A phenylalanine on one of the target's helices sits at the centre of this site, with other hydrophobic side chains around it and charged ones along the rim. The target is the endodeoxyribonuclease NucC from Escherichia coli, and the binder is a three-helix miniprotein of 63 residues.

Target sequence: MSDWSLSQLFASLHEDIQLRLGTARKAFQHPGAKGDASEGVWIEMLDTYLPKRYQAANAFVVDSLGNFSDQIDVVVFDRQYSPFIFKFNEQIIVPAESVYAVFEAKQSASADLVAYAQRKVASVRRLHRTSLPIPHAGGTYPAKPLIPILGGLLTFESDWSPALGMSFDKALNGDLSDGRLDMGCVASHGHFYFNNIDSKFNFEHGNKPATAFLFRLIAQLQFSGTVPMIDIDAYGKWLAN

Starting binder: SSLSREELFWAAIVAAELIDQGNDKLGFDELRDRLRKIYPDATEEQAEEAIEGGREIYEEFFR

Predicted structure:
Amino acid sequence: MSDWSLSQLFASLHEDIQLRLGTARKAFQHPGAKGDASEGVWIEMLDTYLPKRYQAANAFVVDSLGNFSDQIDVVVFDRQYSPFIFKFNEQIIVPAESVYAVFEAKQSASADLVAYAQRKVASVRRLHRTSLPIPHAGGTYPAKPLIPILGGLLTFESDWSPALGMSFDKALNGDLSDGRLDMGCVASHGHFYFNNIDSKFNFEHGNKPATAFLFRLIAQLQFSGTVPMIDIDAYGKWLAN
Amino acid sequence: SSLSREELFWAAIVAAELIDQGNDKLGFDELRDRLRKIYPDATEEQAEEAIEGGREIYEEFFR
Repeated sequence: MSDWSLSQLFASLHEDIQLRLGTARKAFQHPGAKGDASEGVWIEMLDTYLPKRYQAANAFVVDSLGNFSDQIDVVVFDRQYSPFIFKFNEQIIVPAESVYAVFEAKQSASADLVAYAQRKVASVRRLHRTSLPIPHAGGTYPAKPLIPILGGLLTFESDWSPALGMSFDKALNGDLSDGRLDMGCVASHGHFYFNNIDSKFNFEHGNKPATAFLFRLIAQLQFSGTVPMIDIDAYGKWLAN
Repeated sequence: SSLSREELFWAAIVAAELIDQGNDKLGFDELRDRLRKIYPDATEEQAEEAIEGGREIYEEFFR
């Protein structure tokens, strides 16, 4: 028992994450590269290392009233209880009830990108979510409370100096409601998270930023519990139109 | 029943966050009780193992 191999697994995990992020950063900085496809590296990392009940994709989010979010670079959603996922013109569309977290992925953080990410997160959090009572052999359990959708930002670099300082904090404080970025990673420098107790952002500098971010994300997802029972009939009404 | 090896790995990560949330001042009994609310199938031995692994994660990544 005392000789856990966790430290060896964490070292191997960190090296793999750094290799993947380094390769992606080099490829996207190459002359002739167009668009920002950095979300693919983050999606692959999350699909590899999150517990298997989660999955990650670039997607739109939809609600039972027929409203769509903006396109989201990285949506973390429920694999086990998601009743449907649409693919339309290579776009994945997930129901809002299945969503655990949403992130924007960019090469470098800036005031404009933080504000942009806040608007994208808000477009998901404003969607309507249903929650039905849960059937079981002895009757029904009460409907689950809606889980908070985590919002965040995934980058490799920061336009600021210092990279994770007062300017970043000021930008994050630009939206503390629907667009709040609960956590994020700046893989060359550190990660951040919002502390609900004191309503402040904490910045963690240094050691193995992407791995530390991943572990905080896993912990927050495990604290959140599971998604509610979706009212499929509510979706059927707008799908029939 | 008991946790799988993968679940034990996730439990160690959760234990690290619990240690951080408590500012490294929670005792073992409190950490175990909070951990078992999330992982009720954890045996006593598994909870100890997860908390020990969680301390390693906390010291390496969250301090």

Each sequence change is judged from a predicted model of the interface, so structures and outcomes alike are computed rather than measured. Every trial mutates the best binder so far, called the baseline.

## Trial 1: Position 49

Glu49→Leu replaces a residue on the binder's third helix that has no steady target contact. The variant ranks level with the baseline and is not kept. Leucine finds no lasting partner either, and new contacts elsewhere bring no net gain.

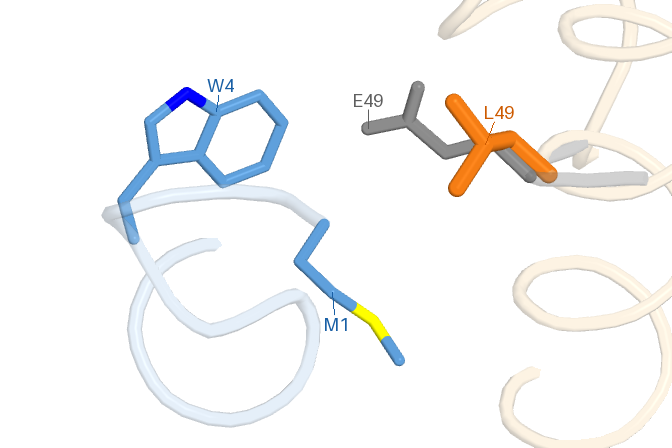
Glu49→Leu, with the old side chain in gray, the new one in orange, and target Met1 and Trp4 in blue. Throughout, dashed lines are the polar contacts of just the one model drawn; a bond that most other predictions lack is treated as absent in the text.

## Trial 2: Positions 9 and 14

Phe9→Met and Val14→Lys alter the first helix, where Phe9 rests on target Phe10 and Val14 on target Gln222 and Phe223. Predicted affinity is far lower. The binder can no longer be placed reliably. Burying a lysine's charge is plausibly costly, but so is losing an aromatic ring, and the two effects are not separated.

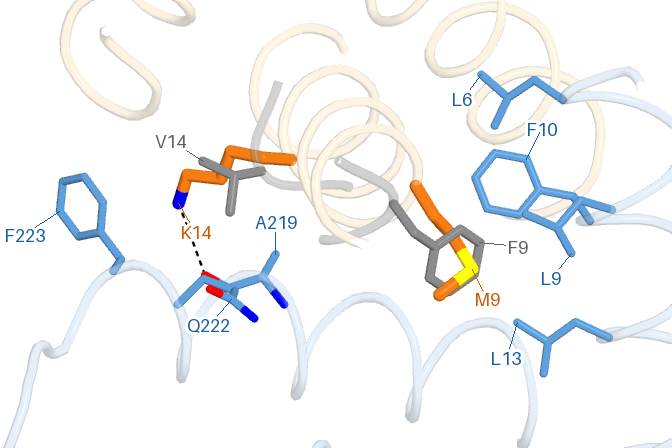
Phe9→Met and Val14→Lys, with target residues including Phe10, Gln222 and Phe223.

## Trial 3: Position 49

Glu49→Ile puts a branched hydrophobic residue in place of the unengaged glutamate. The ranking is essentially unchanged. Isoleucine reaches target Trp4 and Leu6, while other contacts come and go. Since neither leucine nor isoleucine helps, this position seems to matter little.

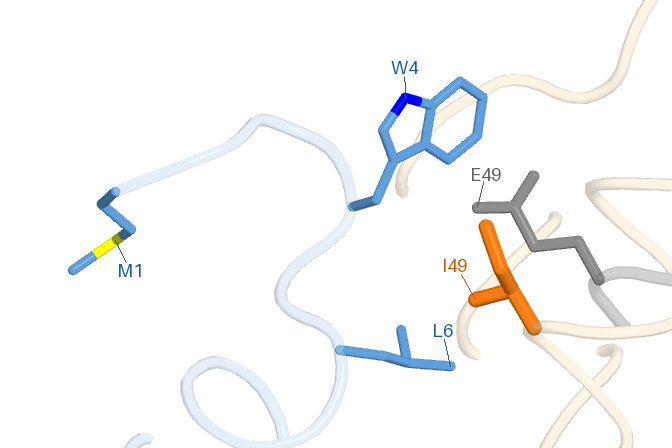
Glu49→Ile, with target Met1, Trp4 and Leu6.

## Trial 4: Position 50

Ala50→Val enlarges a third-helix residue that has no stable partner on the target. This design scores below the baseline. Valine has no partner either, and the contacts do not clearly explain the drop. Its branched side chain may suit the helix less well than alanine.

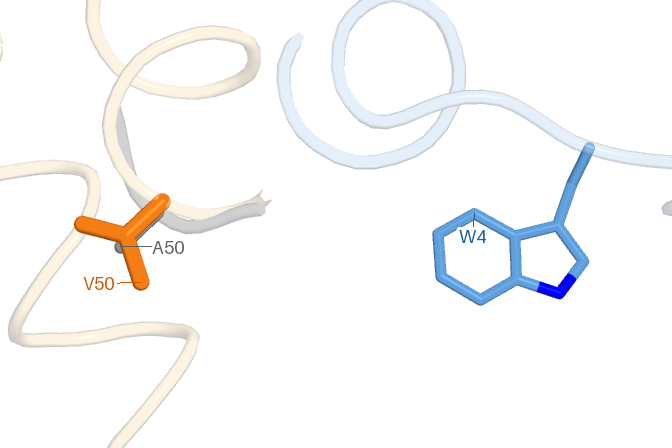
Ala50→Val, with target Trp4.

## Trial 5: Positions 17 and 52

Glu17→Tyr comes with Glu52→Lys. On the first helix, Glu17 forms a salt bridge with target Arg216, hydrogen-bonds to target Gln220 and lies against target Ala219 and Phe223. Glu52, on the third, makes no steady contact.

The pair ranks far lower, and the predicted binding mode becomes uncertain. Losing the polar bonds of Glu17 is the likelier cause, although the charge reversal at 52 may contribute.

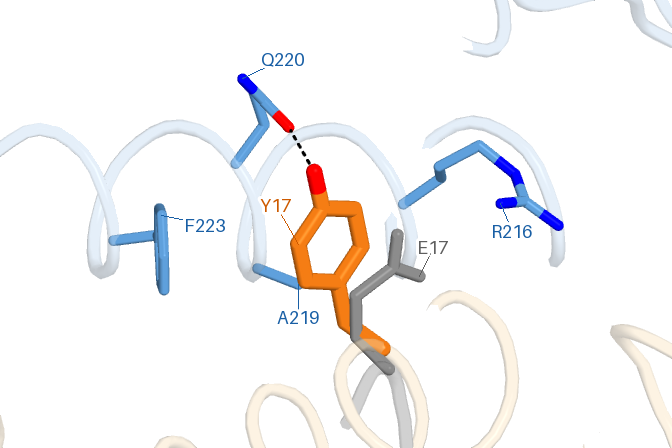
Glu17→Tyr, with target Arg216, Ala219, Gln220 and Phe223.

## Trial 6: Positions 14, 45 and 60

The mutations are Val14→Ser, Glu45→Tyr and Glu60→Tyr. Val14 touches target Gln222 and Phe223. On the third helix, Glu60 pairs with target Lys208 and Glu45 has no regular partner.

The variant underperforms severely in silico, with no dependable placement on the target. Both polar replacements of Val14 now accompany large losses, suggesting a need for hydrophobic packing there, though neither is tested alone.

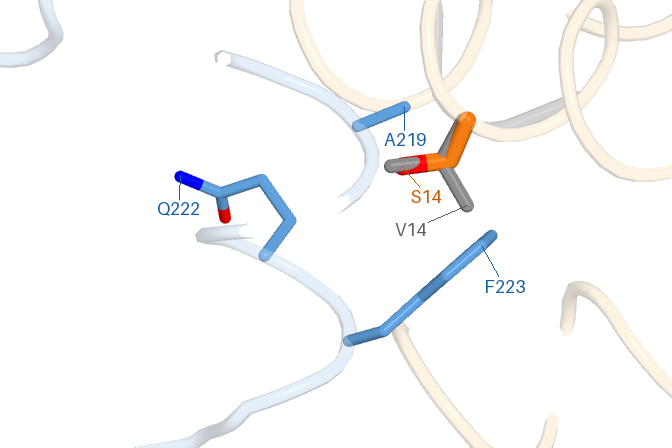
Val14→Ser, with target Ala219, Gln222 and Phe223.

## Trial 7: Position 10

Trp10→Tyr changes a first-helix ring that lies against target Pro51 and Ile218. Predicted affinity is higher, and this becomes the baseline.

Tyrosine keeps both contacts, adds target Leu50 and hydrogen-bonds to the backbone of target Tyr49. As the only mutation, it earns the credit. The likely reason is that its ring preserves the packing while its hydroxyl reaches a backbone group that tryptophan does not engage.

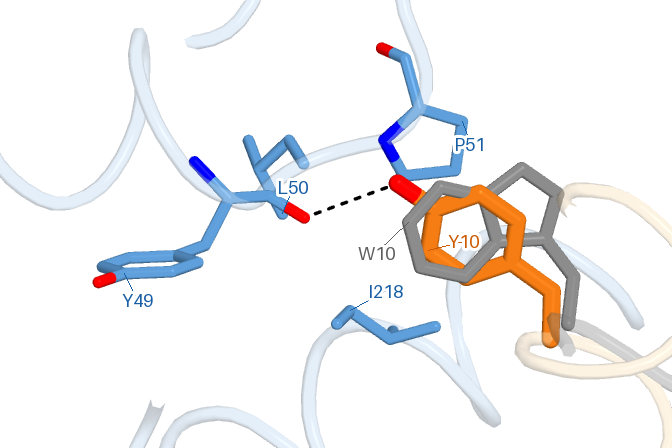
Trp10→Tyr, with target Tyr49, Leu50, Pro51 and Ile218.

## Trial 8: Positions 57 and 61

Ile57→Met and Phe61→Glu both fall on the third helix. Ile57 meets target Phe10 and the central Phe215, while Phe61 covers target Lys208, Thr211, Ala212 and Phe215.

The result scores far below the baseline, and no trustworthy arrangement of the complex emerges. A carboxylate is probably a poor substitute for a ring over this largely nonpolar patch, but methionine's share is unknown.

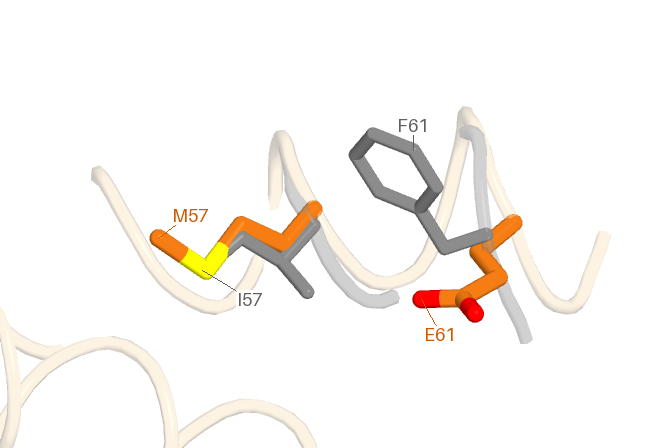
Phe61→Glu and Ile57→Met, with the old binder laid onto the new pose and no target residue near enough to draw.

## Trial 9: Positions 61 and 62

Phe61→Tyr and Phe62→Leu change adjacent rings. Phe61 covers the patch just described, and Phe62 touches target Ala212, Phe215 and Arg216. The design outperforms the baseline in silico, so both mutations are carried forward.

Tyr61 gives up target Ala212 and gains target His14, while Leu62 touches only target Ala212. A polar ring tip may suit the histidine, or a smaller neighbour may let the helix settle. Neither mutation can be credited individually.

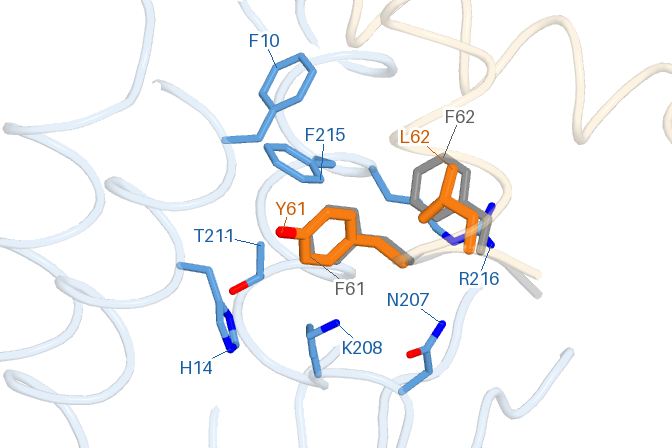
Phe61→Tyr and Phe62→Leu, with target residues including His14, Lys208, Phe215 and Arg216.

## Trial 10: Positions 57, 59 and 61

Ile57→Ser, Glu59→Asn and Tyr61→Phe are made together. Ile57 sits on target Phe10 and Phe215, Glu59 has no persistent contact, and Tyr61 meets target His14, Lys208, Thr211 and Phe215. The combination ranks much lower.

Ser57 keeps only target Phe10, Phe61 trades target His14 for Ala212, and binder Leu62 loses its contact. Serine is probably too small and polar to span the two target rings.

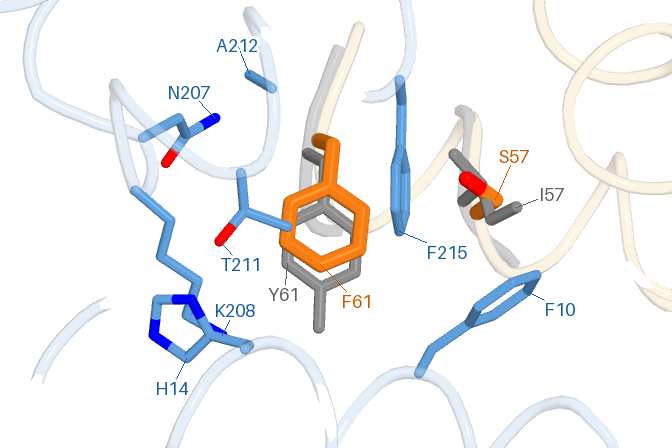
Tyr61→Phe and Ile57→Ser, with target residues including Phe10, His14 and Phe215.

## Trial 11: Positions 57 and 61

Ile57→Val shortens the side chain on target Phe10 and Phe215, and Tyr61→Phe removes the hydroxyl from the ring beside target His14. Predicted affinity is about the same, and the baseline stays.

Val57 holds both target rings, and Phe61 still reaches the histidine. The hydroxyl appears dispensable here, which points toward serine as the main problem in trial 10.

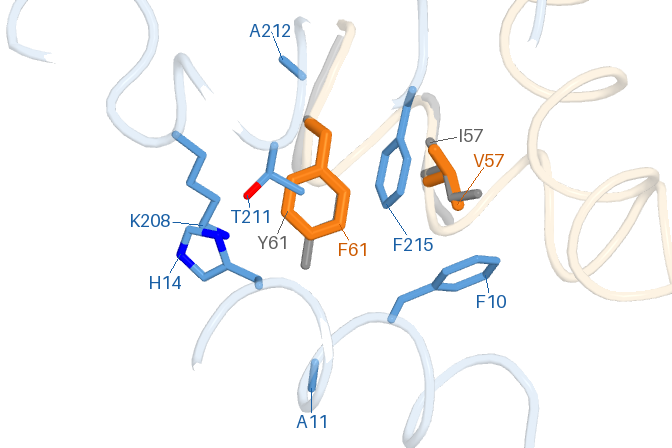
Tyr61→Phe and Ile57→Val, with target residues including Phe10, His14 and Phe215.

## Trial 12: Positions 17, 61 and 62

Glu17→Tyr replaces the partner of target Arg216 and Gln220. Alongside it, Tyr61→Phe and Leu62→Phe restore the starting residues where the baseline touches target His14 and Ala212, among others. This variant scores far below the baseline.

Tyr17 lies against target Ala219, Gln220 and Phe223, but the salt bridge and hydrogen bond are gone. Undoing trial 9 may explain part of the loss. Read with trial 5, however, the result suggests that packing cannot replace this glutamate's polar bonds.

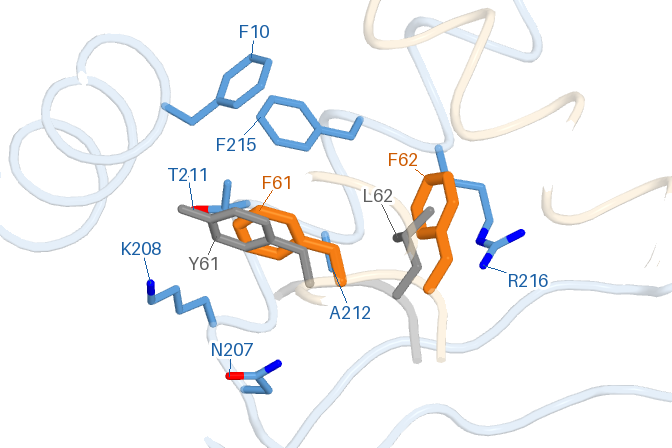
Tyr61→Phe and Leu62→Phe, with target residues including Lys208, Ala212, Phe215 and Arg216.

## Trial 13: Positions 20, 38 and 57

Asp20→Tyr, Ile38→Val and Ile57→Val place one mutation in each helix. Asp20 forms a salt bridge with target Arg216, Ile38 touches target Phe223, and Ile57 spans target Phe10 and Phe215. The design ranks higher, and all three enter the baseline.

Tyr20 hydrogen-bonds to target Tyr193 and Glu204 and lies against both, as well as target Arg216. Val38 meets target Gln222 and Phe223, and Val57 retains both rings. Binder Ile13 and Tyr61 also gain contact with target Phe10.

In trials 1 and 4, Asp20 sits close to the like charge of target Glu204, so a neutral hydrogen-bond donor plausibly fits better. The valines may contribute too.

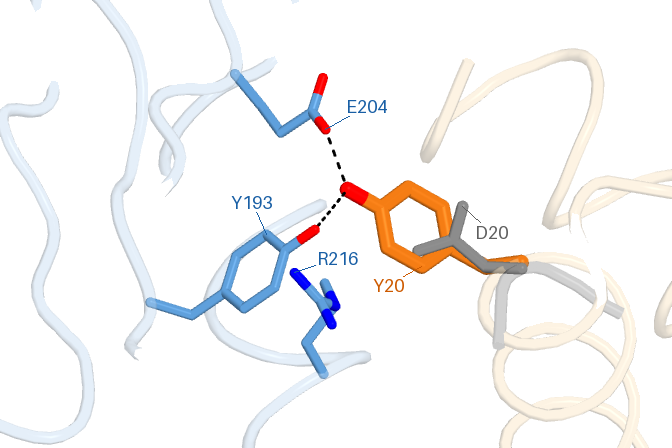
Asp20→Tyr, with target Tyr193, Glu204 and Arg216.

## Trial 14: Positions 25 and 29

Lys25→Arg in a loop and Asp29→Glu in the second helix change residues without steady target contacts. The variant scores on a par with the baseline and is set aside. Neither new residue engages the target and both charges are preserved, which probably explains the tie.

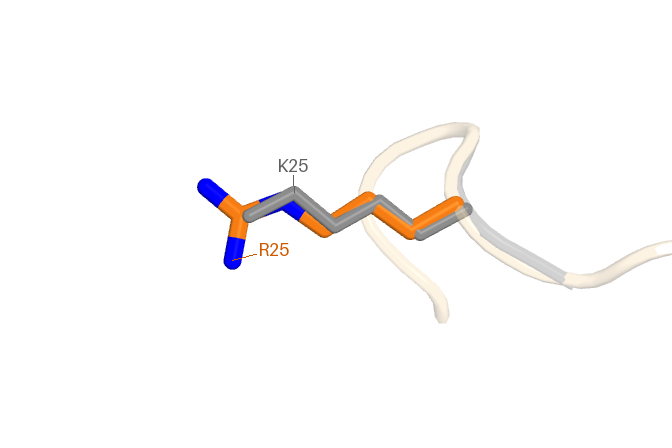
Lys25→Arg, with no target residue close enough to show.

## Trial 15: Position 48

Glu48→Arg reverses a third-helix charge that has no regular target partner. Predicted affinity holds about steady, leaving the baseline in place. Arginine also stays unengaged, so the interface seems indifferent to this charge.

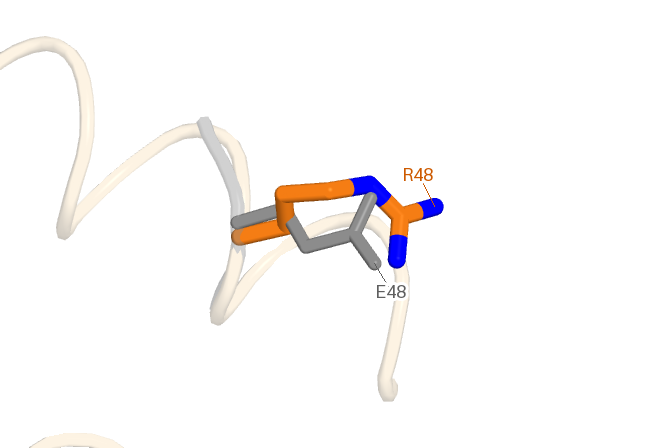
Glu48→Arg, with no target residue within drawing range.

## Trial 16: Positions 9, 56 and 61

Phe9→Lys, Glu56→Gln and Tyr61→Trp change three contacting residues. In the baseline, Phe9 nestles among target Leu6, Leu9, Phe10 and Leu13, and Glu56 hydrogen-bonds to target Ser7. Tyr61 covers target Phe10, His14, Lys208, Thr211 and Phe215.

The design underperforms by a wide margin in silico, and its position on the target is unresolved. Lysine in a hydrophobic cluster is a likely cause, though tryptophan's bulk or the change at 56 could also matter.

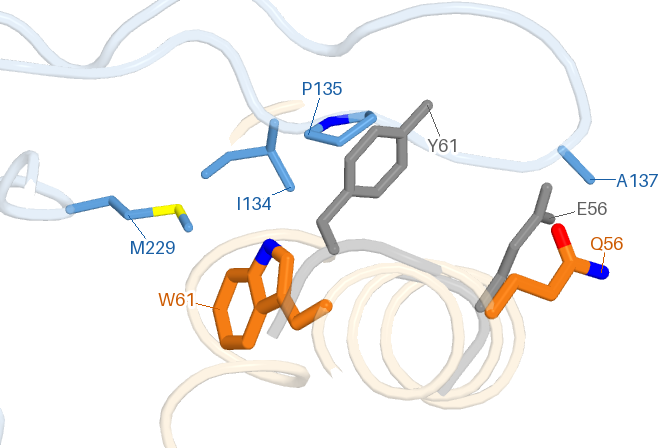
Tyr61→Trp and Glu56→Gln, with the old binder laid onto the new pose beside target Ile134, Pro135, Ala137 and Met229.

## What the predictions favor

The best design is that of trial 13, which ranks far higher than the start and has a confidently modelled interface. It carries Trp10→Tyr, Asp20→Tyr, Ile38→Val, Ile57→Val, Phe61→Tyr and Phe62→Leu.

Final binder: SSLSREELFYAAIVAAELIYQGNDKLGFDELRDRLRKVYPDATEEQAEEAIEGGREVYEEYLR

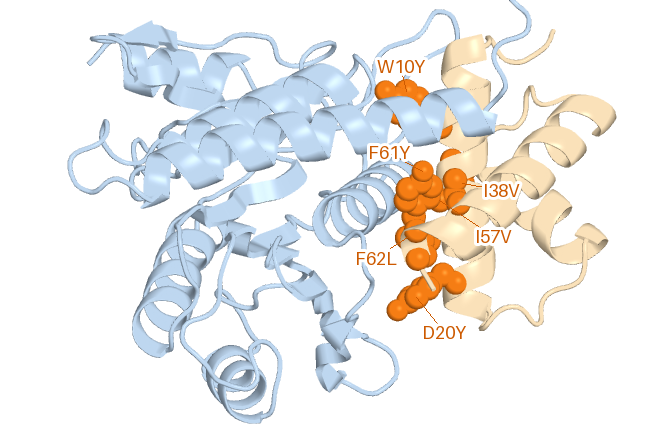
The final complex, with the target in pale blue, the binder in pale orange and side chains that differ from the start as orange spheres.

The predictions favor a hydrophobic centre built from the binder's first and third helices. Phe9, Ile13, valine or isoleucine at 57, and tyrosine or phenylalanine at 61 cover the surface around target Phe10 and Phe215, with binder Leu62 alongside. Binder Val14, Leu18 and Val38 gather around target Phe223.

At the rim, they favor matched polar groups: binder Tyr10 against the target backbone, Glu17 against target Arg216 and Gln220, Tyr20 against target Tyr193 and Glu204, and Glu60 against target Lys208.

The substitutions tried at binder positions 25, 29, 48 and 49 offer no predicted gain, and valine at 50 is unfavorable. The changes most worth avoiding, though each is seen only in combination, are a charge at 9, 14 or 61, serine at 14 or 57, and the loss of glutamate at 17.